Substitutions in a minibinder against a Nudix hydrolase domain

The target is a Nudix hydrolase domain-containing protein from Chloroflexota. Its site is made mostly of strands and loops, mixing prolines and aromatic rings with charged side chains.

Target sequence: MALRARRARDPGGRARGAGLRAPDDRRPARRARRPPRVRGRGADPVTAPAARTASAAGGVVFRRGAEGPEIVVVLRHNPPLVALPKGKPDLGESVEQTAIREVREETGLEARILEPLGEVRYWFPDEDGVRVDKVVTYFLMEATGGALELHDHEFDEVVWVHIAEAERRLSHRNQLHIIHRAAELIGKMPA

Starting binder, 65 residues: MRSRRPFDRFSEEDKRILLILFELLMSTQNEEEFDELLRRFQAVLSTVTGDPEEQRRFFRRNFGR

Folding the sequences together gives this model.
């Protein structure tokens, strides 16, 4: 077993995206930050490499429609994707601030947070093939202003769909428990 | 956004295969399985396009969000 000294101090935790180098943004992450450990310690000595982590936040923005609750989904045509609005934090943002900003940017809506909905966790590879642990935090939200026509260019369409239709159409099945929790909370709310 | 013209060389079948592999990558919690799925994803992507910049753009579009 090759021992490599890793002098990584565990800095205070930050729910920040791992350093995916994203040259398409005007402020790409130029270097991987040492993300906080998702696991406090491994079984191995301190020389084990620190796991890369990334974070994002987003929301289920709902309204009451004629046929029941509707939520906002974002659509991309190529390659196809139907998703909840979400994105990576800007410097210094809380997860709540990130969710509100990403909803505004991606959907055009101003929204307020009502309740947390939980997290989606998954692995993905960065551009160098390094495995990254990603955590996306979702909030139930209510629209307070804005308009879908104000959405940015990240997605091709932004639409209100009935929450049951969203459940069927979402591209990633790991978001379904977020939708189920949203439906549950909406059902407990006064009309 | 530069992705407005992307992936003209990708057939619909190639995109479907790559998206299935992407879902499998997001679903696994086994390191060896992740590494194998990643190798498969990269191999398929390389057969679809030999252009390294197009490979990176497709990669980022799926994993960079």
């Amino acid at each position: 077993m090759a021992l490599r000294a890793r002098r990584a101090r565990d800095p205070g935790g930050r729910a920040r995206g791992a350093g995916l180098r994203a040259p398409d943004d005007r402020r790409p992450a130029r270097r991987a930050r040492r993300p906080p450990r998702v696991r406090g310690r491994g079984a191995d000595p301190v020389t084990a490499p620190a796991a890369r982590t990334a974070s994002a936040a987003g929301g289920v923005v709902f309204r009451r429609g004629a046929e029941g609750p509707e939520i906002v989904v974002v659509l991309r045509h190529n390659p196809p994707l139907v998703a909840l609005p979400k994105g990576k934090p800007d410097l210094g943002e809380s997860v709540e601030q990130t969710a509100i900003r990403e909803v505004r940017e991606e959907t055009g809506l101003e929204a307020r947070i009502l309740e947390p909905l939980g997290e989606v966790r998954y692995w993905f590879p960065d551009e160098d093939g390094v495995r990254v642990d990603k955590v996306v935090t979702y909030f139930l939200m209510e629209a307070t202003g804005g308009a879908l026509e104000l959405h940015d260019h990240e997605f091709d369409e932004v639409v209100w769909v009935h929450i049951a239709e969203a459940e069927r159409r979402l591209s990633h099945r790991n978001q379904l428990h977020i939708i189920h929790r949203a439906a549950e909370l909406i059902g407990k709310m006064p009309a | 956004m530069r992705s407005r013209r992307p992936f003209d060389r990708f057939s619909e079948e190639d995109k479907r295969i790559l998206l299935i592999l992407f879902e499998l990558l997001m679903s696994t919690q086994n390191e060896e399985e992740f590494d194998e799925l990643l190798r498969r994803f990269q191999a398929v992507l390389s057969t679809v396009t030999g252009d390294p910049e197009e490979q990176r753009r497709f990669f980022r579009r799926n994993f960079g969000r």

All structures and binding outcomes here are computed predictions, not measurements. Each design is built on and compared with the reference, meaning the best binder so far.

Once R4F is made in the binder's N-terminal loop, the predicted interaction with the target is strengthened. Neither residue makes a steady contact, so any effect is probably indirect. The pose shifts: the binder's R5 and D8 replace P6 and K15 against target N78, while F7 reaches target P80. This design becomes the reference.

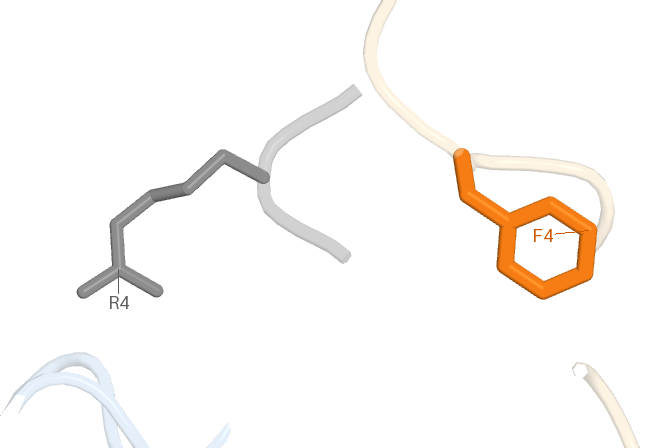
R4F, with no target residue close enough to draw; close-ups show old side chains in gray, new ones in orange and target residues in blue. Each close-up shows one of several predicted models, with close polar atoms joined by dashes; the text goes by what most predictions agree on, which may be fewer bonds.

The way I see it, R56M with R61S in helix 3 is a large predicted loss for binding. M56 keeps the arginine's packing against target E127 and adds P125. S61, however, loses everything R61 has, including hydrogen bonds with target R76 and the N78 backbone, and the binder sits differently. I suspect serine is too short, though the pair is not separated.

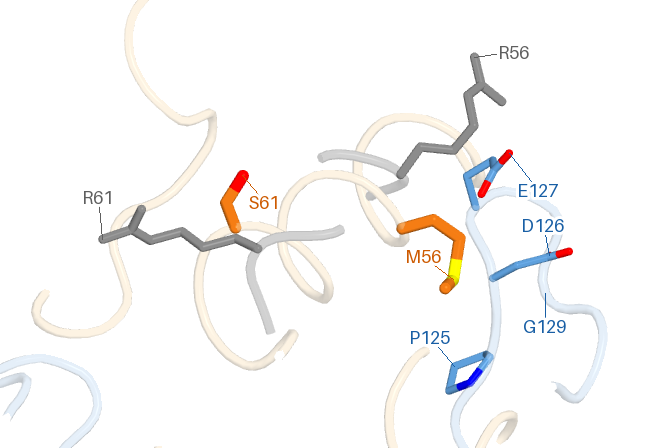
R56M and R61S, with target P125, D126, E127 and G129.

If E31D and L38F are applied to helix 2, predicted binding goes down sharply. D31 keeps the salt bridge to target R131 but, one carbon shorter, stops packing against it and W123. F38 meets target P125 and G129 just as leucine does. Lost reach or added bulk could be behind the shifted pose.

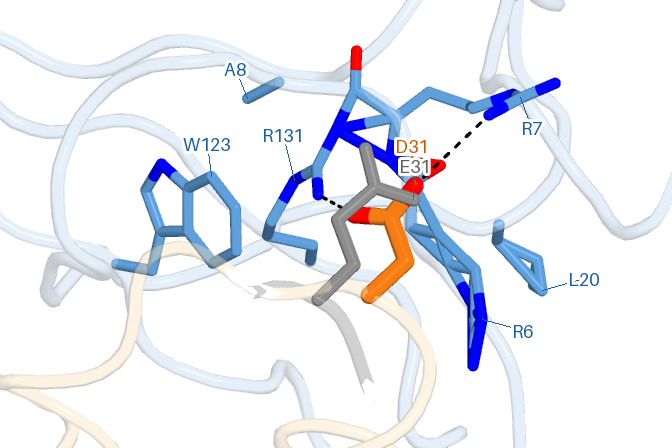
E31D, with target residues including W123 and R131.

The thing to know about F22Y with D35N is that the pair weakens the modelled interaction. In helix 1, F22 rests against target P79, whereas Y22 only grazes F124 and P125 in a different pose. Position 35 in helix 2 has no steady contact either way. Losing the ring-on-proline contact may contribute.

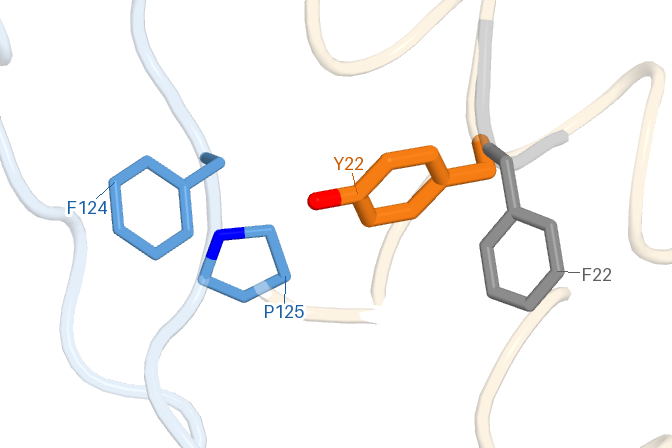
F22Y, with target F124 and P125.

The outcome of F7W with E23N is a predicted gain in binding. In the N-terminal loop, W7 retains the phenylalanine's contacts with target P79 and P80 and also covers N78. In helix 1, N23 gives up the glutamate's hydrogen bonds to target H172 and the R173 backbone, merely brushing that region as the pose shifts. A broader ring on the prolines is a plausible explanation, but neither substitution is isolated. Both enter the reference.

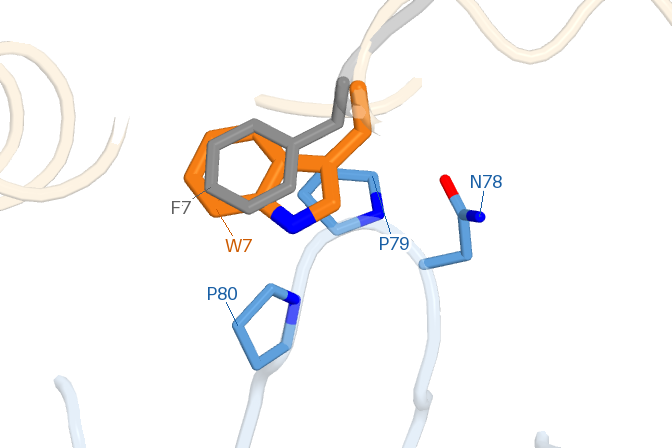
F7W, with target N78, P79 and P80.

Once S3P and F34Y are made, the predicted interaction is undermined. Position 3, near the N-terminus, stays off the interface. In helix 2, F34 lies against target W123, F124, P125 and R131. Tyrosine loses P125, and the binder's nearby L38 loses target G129.

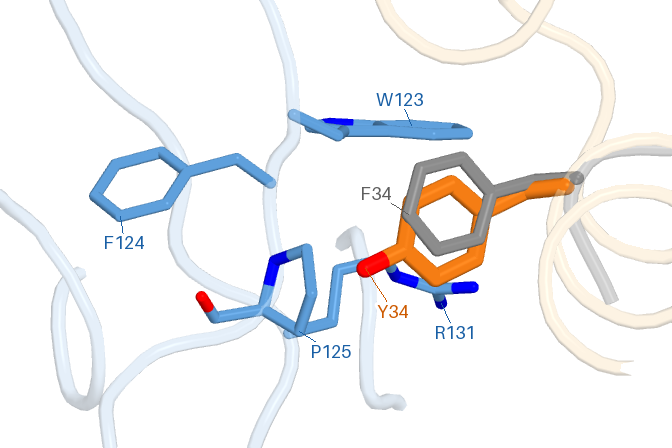
F34Y, with target W123, F124, P125 and R131.

As I see it, R65V at the binder's C-terminus is a large loss for predicted binding. R65 forms a salt bridge with target E106, hydrogen-bonds to the L84 backbone and packs against K86 and F155. Valine keeps only the bonds from its own backbone to target K86 and K134. This suggests that backbone anchoring needs the support of a long, charged side chain.

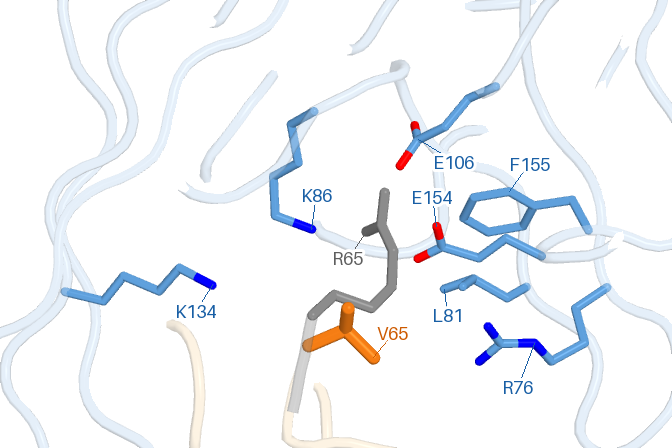
R65V, with target residues including K86, E106, K134 and F155.

If Q29G and F34Y are applied, binding is expected to go down a long way. Position 29, in the loop after helix 1, only skims the target with either residue. Y34 loses target F124 and P125, and the pose shifts. New contacts elsewhere, such as binder M26 on target N174, evidently do not compensate. Glycine might also loosen the link between the helices.

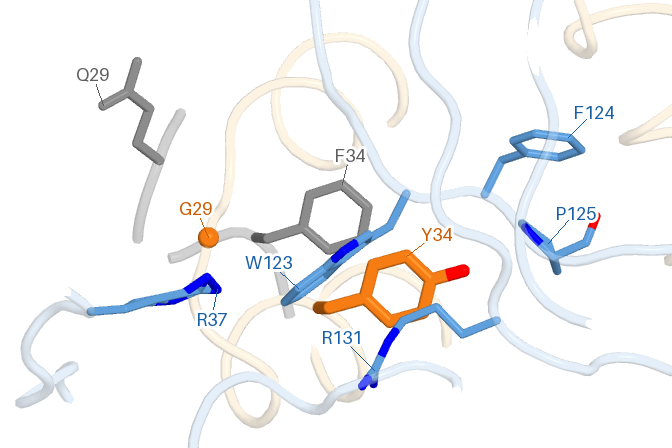
F34Y and Q29G, with target residues including W123, F124, P125 and R131.

The thing to know about F34Y alone is that it weakens the predicted interaction. Again the ring loses target P125, and binder L38 loses target G129. With the substitution isolated, I infer that the added hydroxyl fits poorly in this largely nonpolar patch and disturbs how helix 2 sits.

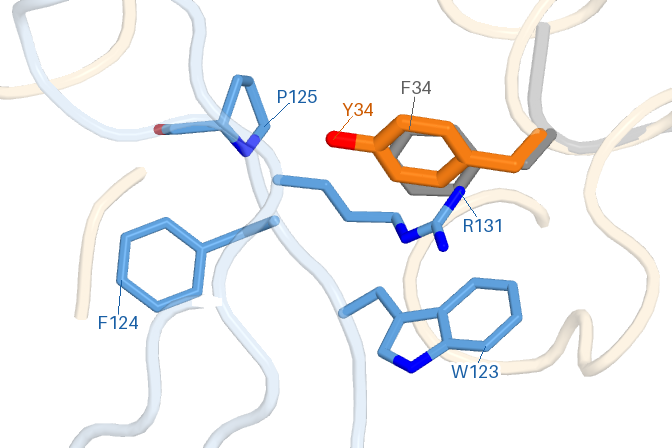
F34Y, with target W123, F124, P125 and R131.

The outcome of F34Y with R40Q is a large predicted loss of binding. The same P125 and G129 contacts disappear, and the shifted pose also takes binder R5 off target N78 and F59 off target E127. Position 40 in helix 2 has no steady contact before or after, so its own contacts cannot explain the deeper drop.

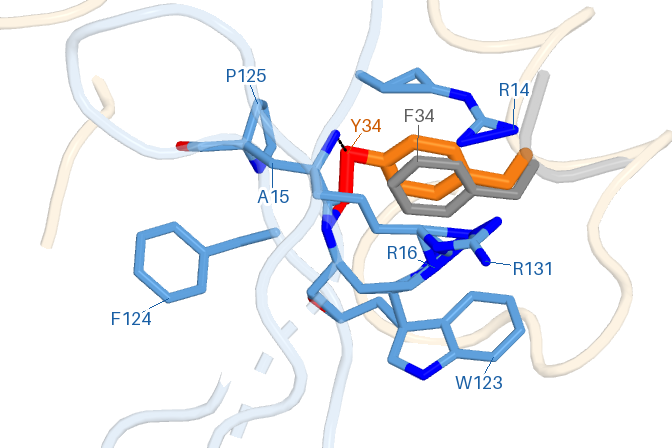
F34Y, with target residues including W123, F124, P125 and R131.

Once R65F is made, the modelled interaction is severely undermined. The ring packs against target L81 and K86, and the backbone bond to K134 survives, but the E106 salt bridge and L84 hydrogen bond are gone. Helix 3 also loses contacts with target E127 and N78. Since both valine and phenylalanine fare badly, arginine's charge and hydrogen bonding seem to matter more than bulk.

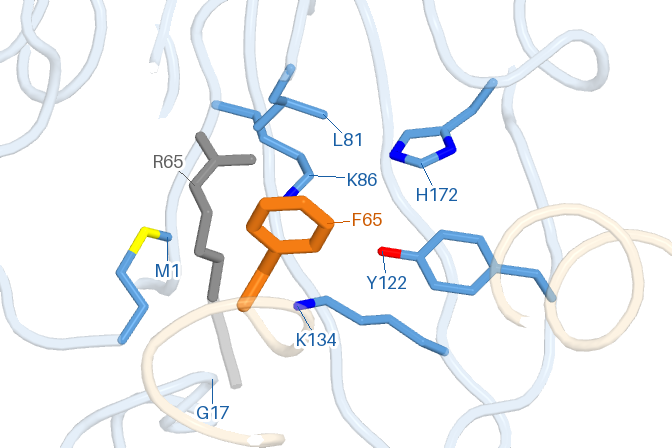
R65F, with target residues including L81, K86 and K134.

To my eye, F22R with E36D is a predicted gain for binding. In the current reference, F22 no longer has a steady contact. R22 hydrogen-bonds to the backbone of target P80 and packs against H172, while position 36 in helix 2 stays uninvolved. Arginine's long, flexible chain may reach a carbonyl that the aromatic residues do not, although D36 could help indirectly. Both are carried forward.

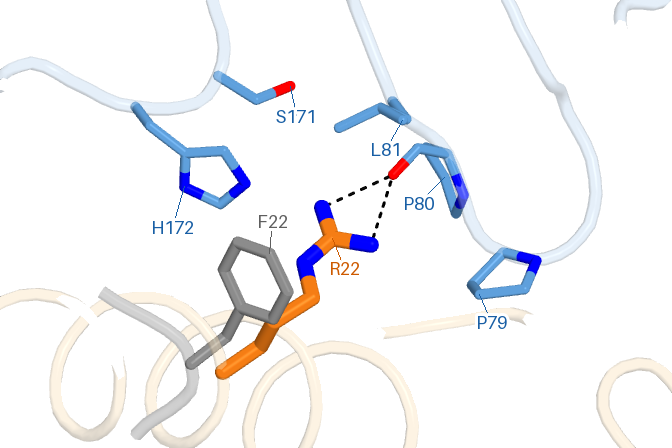
F22R, with target P79, P80, L81, S171 and H172.

If M26V is applied to helix 1, predicted binding stays about flat. Valine still packs against target Y122 and H172, so a smaller hydrophobic residue apparently suffices. The shifted pose adds a bond from its backbone to target N174 and a salt bridge from binder R56 to target D128, without clear benefit. The reference keeps M26.

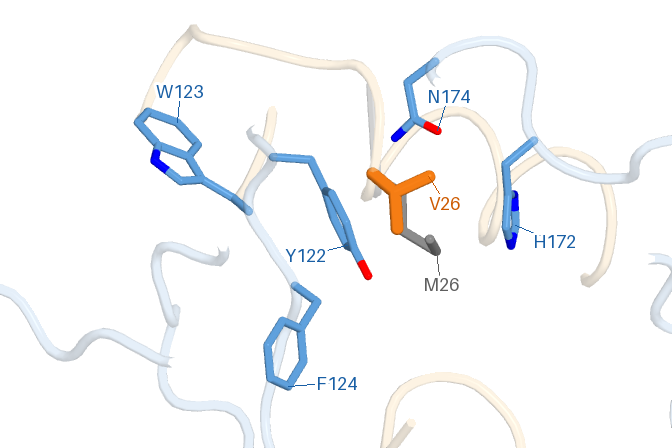
M26V, with target Y122, W123, F124, H172 and N174.

The thing to know about D8E with G64K is that it leaves the predicted interaction essentially alone. Either acid at loop position 8 only grazes target N78. In the C-terminal tail, K64 forms a salt bridge with target E127, where glycine has no steady contact. Exposed salt bridges often add little because water competes for both charges. Neither substitution is kept.

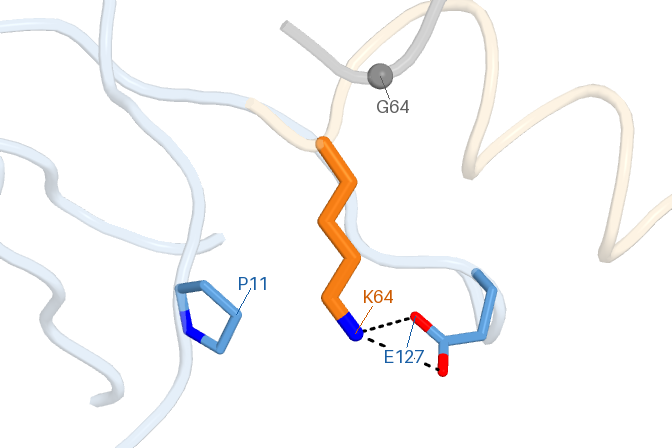
G64K, with target P11 and E127.

The outcome of G64K alone is no real change in predicted binding. The E127 salt bridge returns, but the lysine also lies near the target's positive K88, which may offset the attraction. The reference stands.

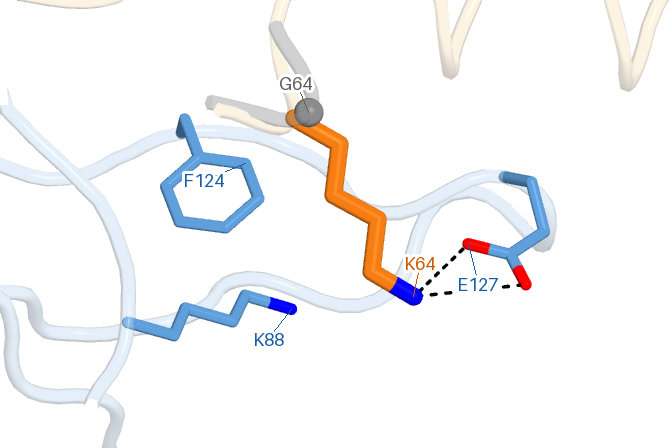
G64K, with target K88, F124 and E127.

Once S27E is made in helix 1, the predicted interaction is preserved at about the reference's level. Serine has no steady contact, and glutamate just brushes target G13 and R173 without forming a salt bridge. It is not carried forward.

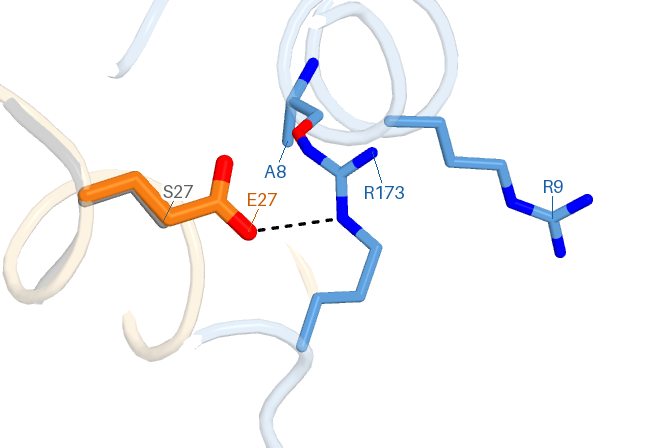
S27E, with target A8, R9 and R173.

The best design overall carries R4F, F7W, F22R, E23N and E36D. It is predicted to bind far better than the start, with a confidently modelled interface in which N23 does hydrogen-bond to target H172.

Final binder: MRSFRPWDRFSEEDKRILLILRNLLMSTQNEEEFDDLLRRFQAVLSTVTGDPEEQRRFFRRNFGR

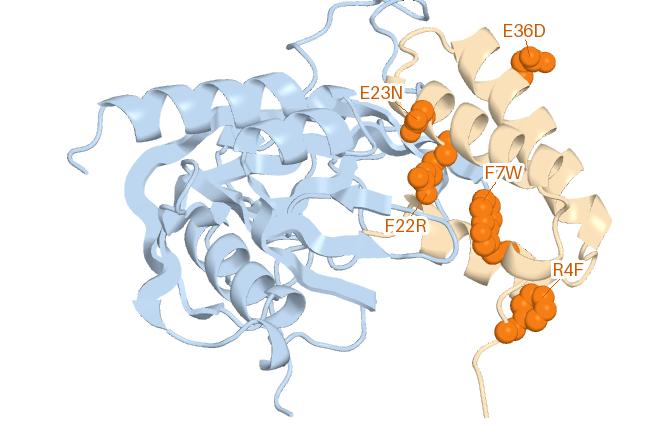
The final complex, with the target pale blue, the binder pale orange and side chains that differ from the start as orange spheres.

For this target, the predictions favor nonpolar cover on two proline-containing patches. The binder's W7 and L19 lie on the target's N78 to P80 loop, while its F34, L38, F59 and F63 gather around target P125. Position 26 accepts methionine or valine against target Y122 and H172.

Around that packing, they favor long, charged binder side chains. The best evidence is for R65, which reaches target E106 and the L84 backbone. R60 pairs with target E127 in the model, untested by substitution. Paired substitutions support R22 at the target's P80 backbone, R61 at its R76 and N78, and E31 at its R131.

The predictions argue against tyrosine at binder position 34, hydrophobic replacements for R65 and, less certainly, shortening E31 or R61. Extra charges at positions 27 and 64 bring no clear predicted benefit.